The target was the NADH:ubiquinone oxidoreductase intermediate-associated protein 30 domain-containing protein from Lewinella sp. 4G2.

Target sequence: MTNKTSGLRTITDFTDNNLGWSIQDDRVMGGVSRGNAELTETGHLRFWGTVSLENNGGFSSVQSNYDQTYDLEGTKKFVLRVKGDGKDYTFRVKRARSERHSYAHTFPTTGEWETVEIPFGELTPTFRGYTPNLPAYAGEPINQLRFLIGNKKPQDFELLVDRVGVE

Starting minibinder: MLSDAEIVEIVYDAKEARGELAKLPKDPSARPLDPAFLLRLYRGGESGVSPDDFTPVEQRFIRDFLREARELRAAAEAAARR

Folding the sequences together gives this model.
Amino acid sequence: MTNKTSGLRTITDFTDNNLGWSIQDDRVMGGVSRGNAELTETGHLRFWGTVSLENNGGFSSVQSNYDQTYDLEGTKKFVLRVKGDGKDYTFRVKRARSERHSYAHTFPTTGEWETVEIPFGELTPTFRGYTPNLPAYAGEPINQLRFLIGNKKPQDFELLVDRVGVE
Amino acid sequence: MLSDAEIVEIVYDAKEARGELAKLPKDPSARPLDPAFLLRLYRGGESGVSPDDFTPVEQRFIRDFLREARELRAAAEAAARR
Repeated sequence: MTNKTSGLRTITDFTDNNLGWSIQDDRVMGGVSRGNAELTETGHLRFWGTVSLENNGGFSSVQSNYDQTYDLEGTKKFVLRVKGDGKDYTFRVKRARSERHSYAHTFPTTGEWETVEIPFGELTPTFRGYTPNLPAYAGEPINQLRFLIGNKKPQDFELLVDRVGVE
Repeated sequence: MLSDAEIVEIVYDAKEARGELAKLPKDPSARPLDPAFLLRLYRGGESGVSPDDFTPVEQRFIRDFLREARELRAAAEAAARR
């Protein structure tokens, strides 16, 4: 009973949670990127589509819409299990839906299943492409998860996420 | 040929003259939609921006601003080829 990794705590493994994932991309400001999201039969969030720079665009994202706050007491880092496509993605969290800024960290991917560990202090505040004069994320409760791709170029993309946890 | 900054300034000044800037929400905690910021959006590829950073009024303003800037650029390029 005591030989498991008892420090890892799951926020979502995409099998038992309905976080209401929805696409938010540059179309709201006139761009033409097209992101898609689904929960696959194998228990993954699949985030895929096309980023276009046309019409001053250049990004797509997927975010959770679950109205519940996750308490992260006793943890120090996010632990993601992902399979990307060799492109960089940004992980974002918000503490509350009413809060204007988020906390972000960009990670590379390899094309293989891999674990990405993000110490809380590496998540920096962001708002409108600006870093407000606020401390880095300190492990406060969170209300929203988000994945974003941009990279300043047109690209097809696919990210699979098996698990978002904390440790 | 007009630079990106000149395009943005022309559109910004026209919108100011029409009173369109006064309709934007006043939020002292938010970065203003000034010409420097609008130039960043006009150049495209900005990855630090999220739709959630903007109210619906601001989203509409940005969409209209960027469209007018693209139209001005296209008109200037057409005139240069005559």

All structures and outcomes came from comparing computed models; none was measured.

The first design carried p.Ser50Asp, at a binder loop serine that hydrogen-bonded to target Arg146. It ranked about level with the start, which remained the incumbent. The aspartate formed salt bridges with target Arg92 and Arg146, but binder Val49 and Arg63 lost contacts, perhaps cancelling the gain.

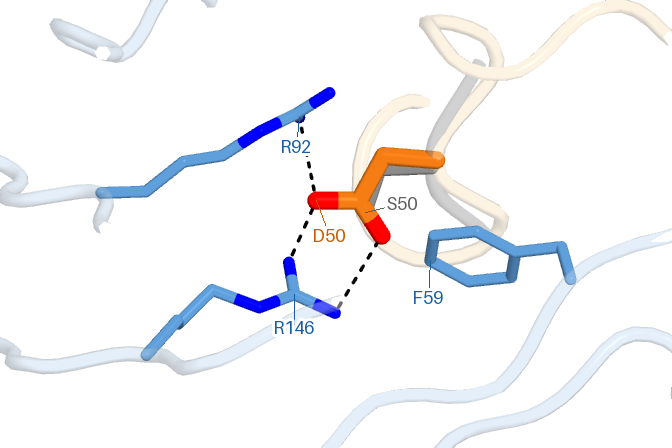
The p.Ser50Asp swap, with the old side chain gray, the new one orange, and target Phe59, Arg92 and Arg146 blue. The close-ups each come from a single predicted structure, whose polar contacts are dashed; the description keeps to bonds found in a majority of the models.

The swap p.Glu46Gln changed a loop glutamate that only grazed target Phe59 and Gly129. The calculation favored it, and it became the incumbent. Gln46 lay against target Asp26, Met29 and Gly57 and hydrogen-bonded to the backbone of Met29, Asn56 and Gly57. Binder Ser47 also engaged the target, while Gly45 and Gly48 lost backbone bonds. Removing a negative charge probably let the loop settle beside the acidic target Asp26.

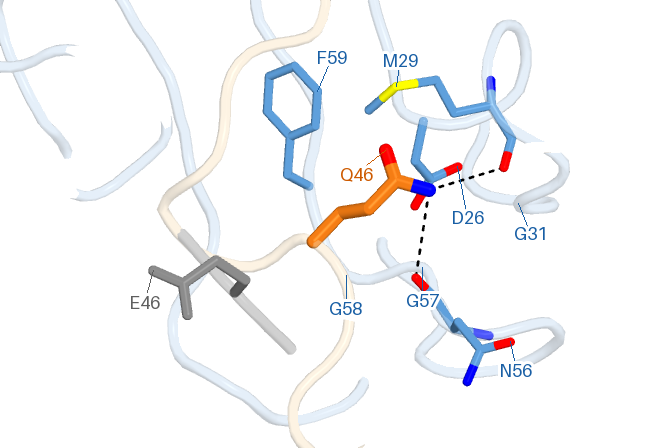
The p.Glu46Gln swap with target Asp26, Met29, Asn56 and Gly57.

On this background p.Ser50Asp was tried again, with the serine now touching target Phe59 as well as Arg146. The design ranked higher and became the incumbent, carrying both swaps. Asp50 kept the Phe59 contact and again bridged target Arg92 and Arg146. The loop as rearranged around Gln46 may have positioned the carboxylate better: a swap's value can depend on its neighbors.

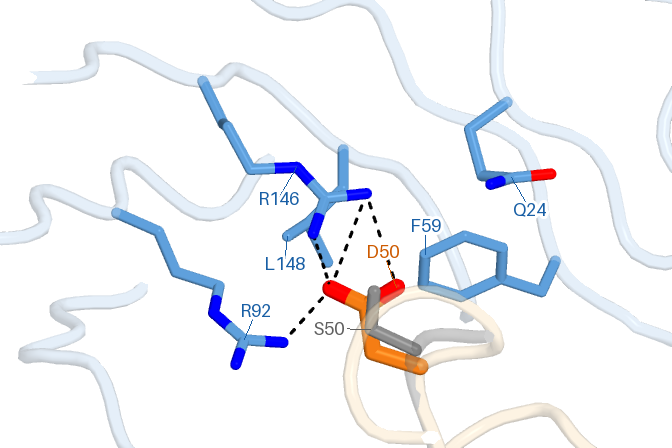
The p.Ser50Asp swap with target Phe59, Arg92 and Arg146.

In p.Phe54Asp, an acid replaced a loop ring resting on target Met29 and Arg128. The result was expected to be a weaker binder. Asp54 gained a salt bridge to Arg128 but left Met29, and binder Gln46 lost part of its hold. The charge pair apparently could not replace the ring's packing.

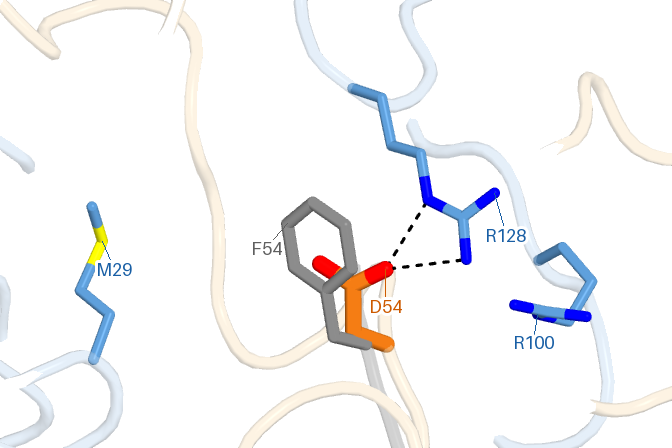
The p.Phe54Asp swap beside target Met29 and Arg128.

Next came p.Asp53Tyr. This loop aspartate paired with target Arg92, touched Phe127 and hydrogen-bonded with Arg100 and Arg128. The design ranked far lower. Tyrosine reached target His101 and Ser102 but gave up the Arg92 salt bridge and some of the contact with Arg128, suggesting that a compact acid suited this basic patch better than a large ring.

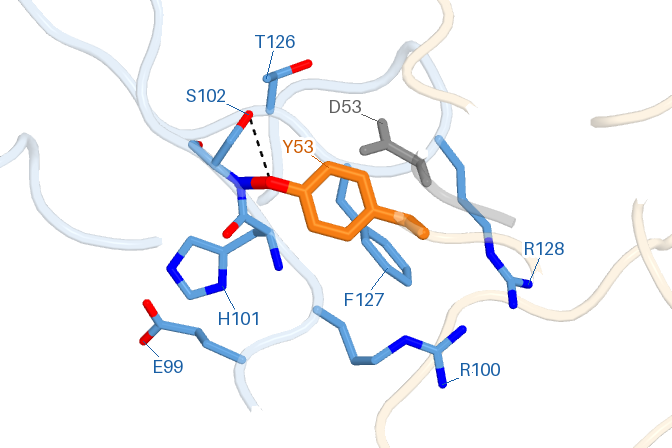
The p.Asp53Tyr swap among target Arg100, His101, Ser102, Phe127 and Arg128.

The adjacent loop swap, p.Asp52His, replaced a salt-bridge partner of target Arg146. Predicted affinity was essentially unchanged, and the incumbent stayed. Histidine instead touched target Val28 and hydrogen-bonded to Gln24 and the Asp25 backbone, plausibly an even trade.

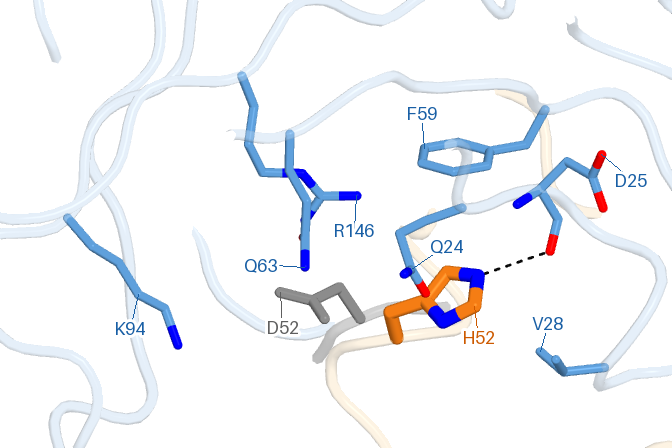
The p.Asp52His swap with target Gln24, Asp25, Val28 and Arg146.

In the binder's third helix, p.Arg70Leu replaced an arginine that hydrogen-bonded to target Asn56 and the backbone of Asn55. The calculation disfavored it. Leucine scarcely reached either asparagine, and its side chain cannot donate hydrogen bonds, which likely explained the drop.

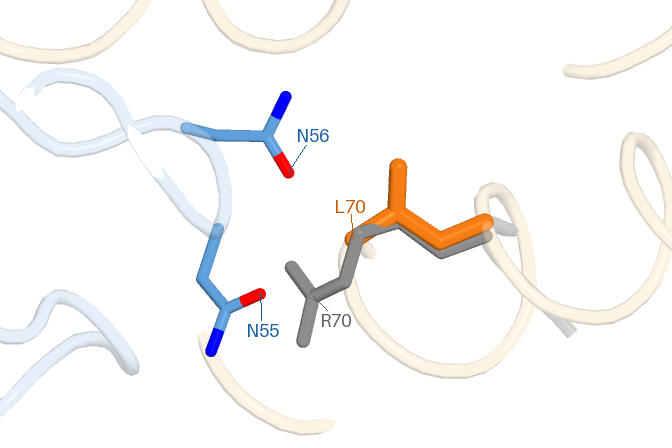
The p.Arg70Leu swap near target Asn55 and Asn56.

One helical turn away, p.Leu66Ala shortened a side chain that leaned on target Asn56. This was expected to reduce affinity. Alanine made only glancing contact, so the leucine's reach probably mattered.

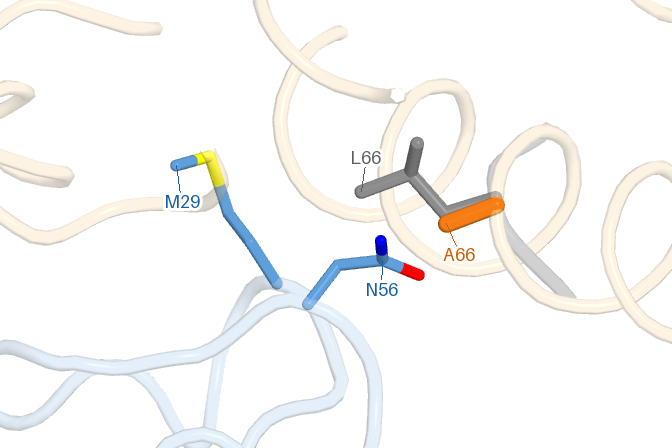
The p.Leu66Ala swap with target Met29 and Asn56.

The swap p.Gln59Lys altered a glutamine in the same helix, lying against target Val28 and Met29. It was strongly disfavored by the calculation. Lysine kept both contacts, which left the size of the drop unexplained. Elsewhere, binder Ser47 lost its bond to target Lys152 and binder Asp50 left target Phe59, so the effect may have been indirect.

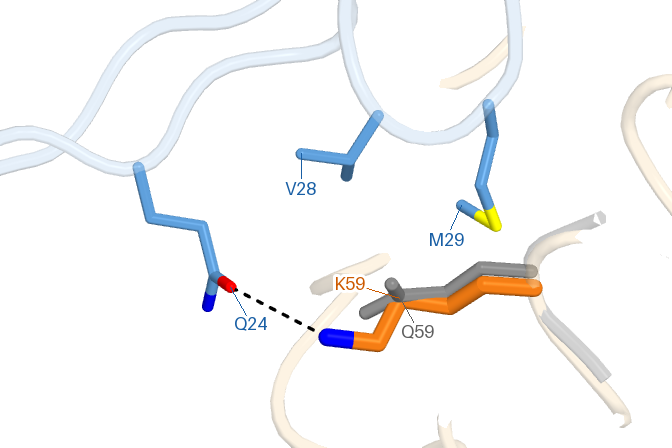
The p.Gln59Lys swap beside target Val28 and Met29.

With p.Leu33Lys, a charge replaced a loop leucine that just brushed target Arg128. The design ranked lower. Lysine found no lasting partner, and binder Arg31 and Phe37 lost contacts with Arg128. A positive charge near that arginine may have unsettled its surroundings.

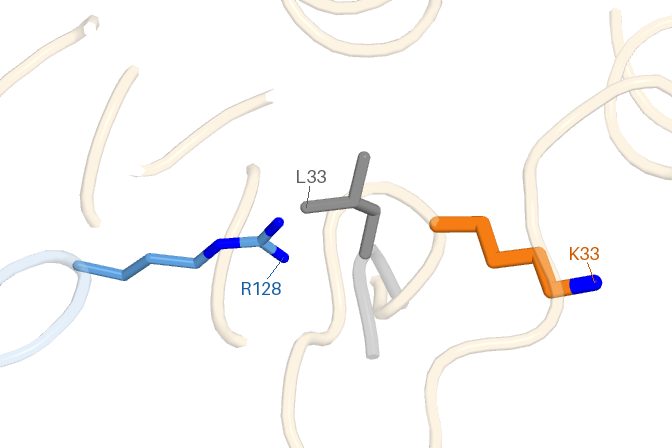
The p.Leu33Lys swap near target Arg128.

Another design, p.Arg70Lys, returned to the helical arginine bonded to target Asn55 and Asn56. A weaker binder was predicted. Lysine retained the charge and hydrogen-bonded to Asn55, but lost Asn56. Taken with the leucine result, this suggested a need for arginine's long, branched hydrogen-bond donor.

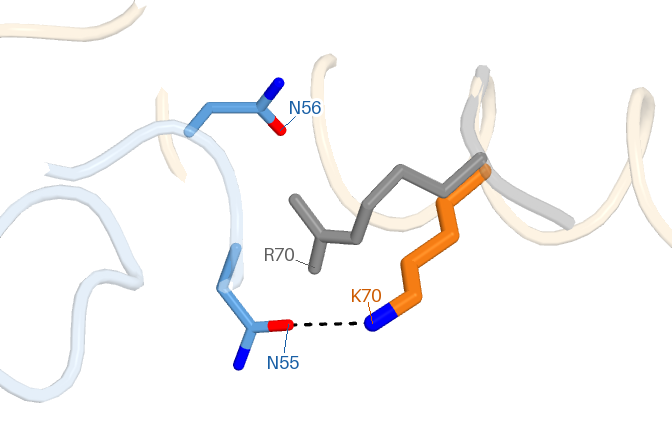
The p.Arg70Lys swap with target Asn55 and Asn56.

The swap p.Gln59Trp placed a bulky ring where the helical glutamine met target Val28 and Met29. It ranked far below the incumbent. Tryptophan touched only Val28, and binder Gln46 lost its contacts with target Asp26 and Met29. Since lysine had also fared badly, the site seemed to prefer a neutral side chain of modest size.

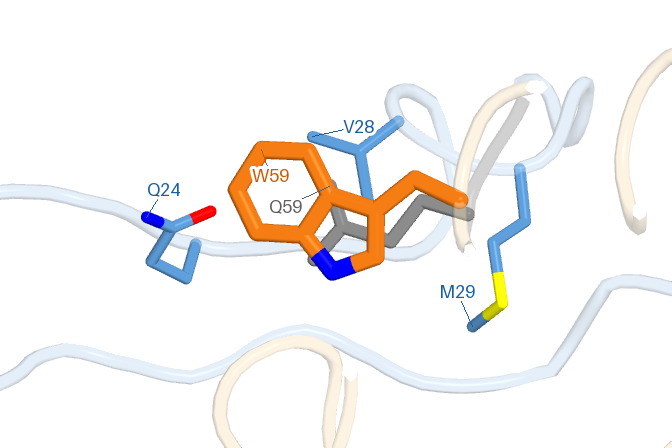
The p.Gln59Trp swap with target Gln24, Val28 and Met29.

Further along that helix, p.Arg63Met replaced an arginine resting against target Met29 and Gly30. It was expected to reduce affinity sharply. Methionine preserved both contacts, so local packing offered no explanation, although contacts lost by binder Ser47 and Asp50 hinted at a disturbed loop.

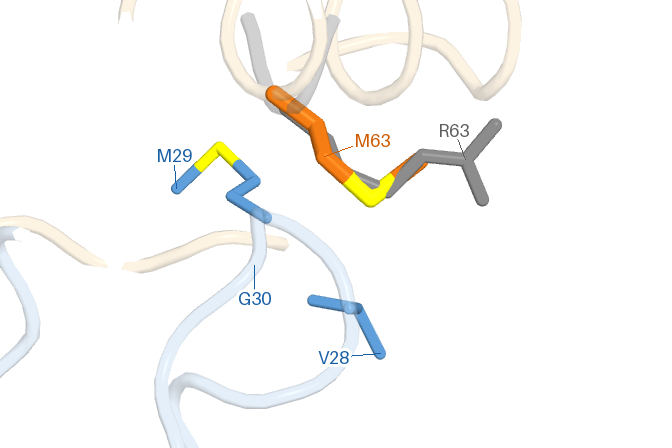
The p.Arg63Met swap beside target Val28, Met29 and Gly30.

The swap p.Leu66Met revisited the helical leucine next to target Asn56. The calculation showed no clear preference, and leucine was retained. Methionine maintained the contact, supporting the idea that this position needed more reach than alanine offered.

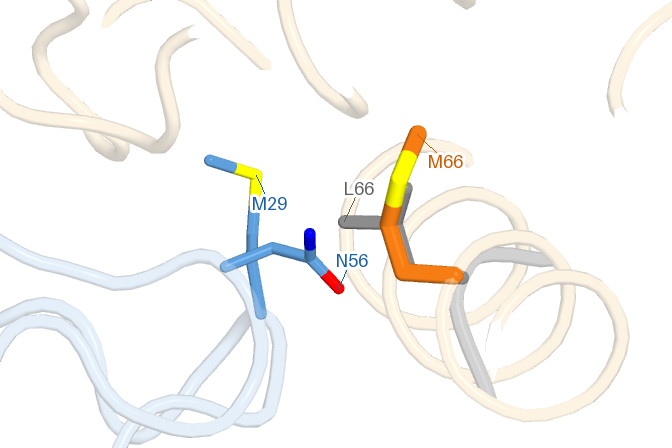
The p.Leu66Met swap with target Met29 and Asn56.

In the first helix, p.Glu9Arg reversed the charge of a residue with no persistent target contact. This design ranked higher and became the incumbent. Arg9 made no stable contact either, so the interface did not explain the gain; altered overall charge or interactions within the binder were possibilities.

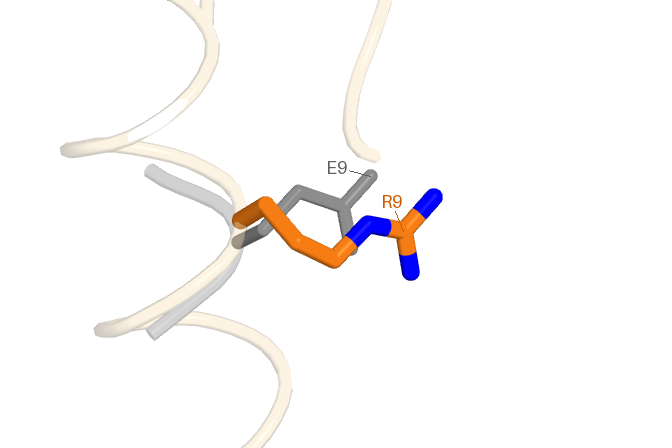
The p.Glu9Arg swap, with no target residue near enough to draw.

The best design combined p.Glu9Arg, p.Glu46Gln and p.Ser50Asp. It ranked far higher than the start, and its interface was predicted with confidence.

Final sequence: MLSDAEIVRIVYDAKEARGELAKLPKDPSARPLDPAFLLRLYRGGQSGVDPDDFTPVEQRFIRDFLREARELRAAAEAAARR

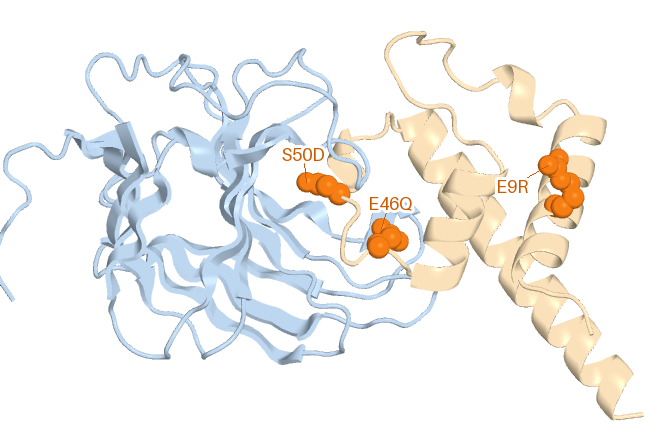
The final complex, with the target pale blue, the binder pale orange and the swapped side chains as orange spheres.

The predictions favored a binder that met this target with a loop and the helix following it. In the loop, they preferred neutral Gln46 against the target's backbone and, with it in place, Asp50 between target Arg92 and Arg146. They also favored a compact acid at binder position 53 and the Phe54 ring against target Met29 and Arg128, while position 52 accepted aspartate or histidine. In the helix, they favored binder Gln59 and Arg63 beside target Met29, with leucine or methionine at 66 and arginine at 70 beside target Asn56. Away from the interface, arginine was preferred to glutamate at 9.

By the same predictions, the binder changes to avoid were large rings at 53 or 59, lysine at 33 or 59, an acid at 54, alanine at 66, methionine at 63, and leucine or lysine at 70.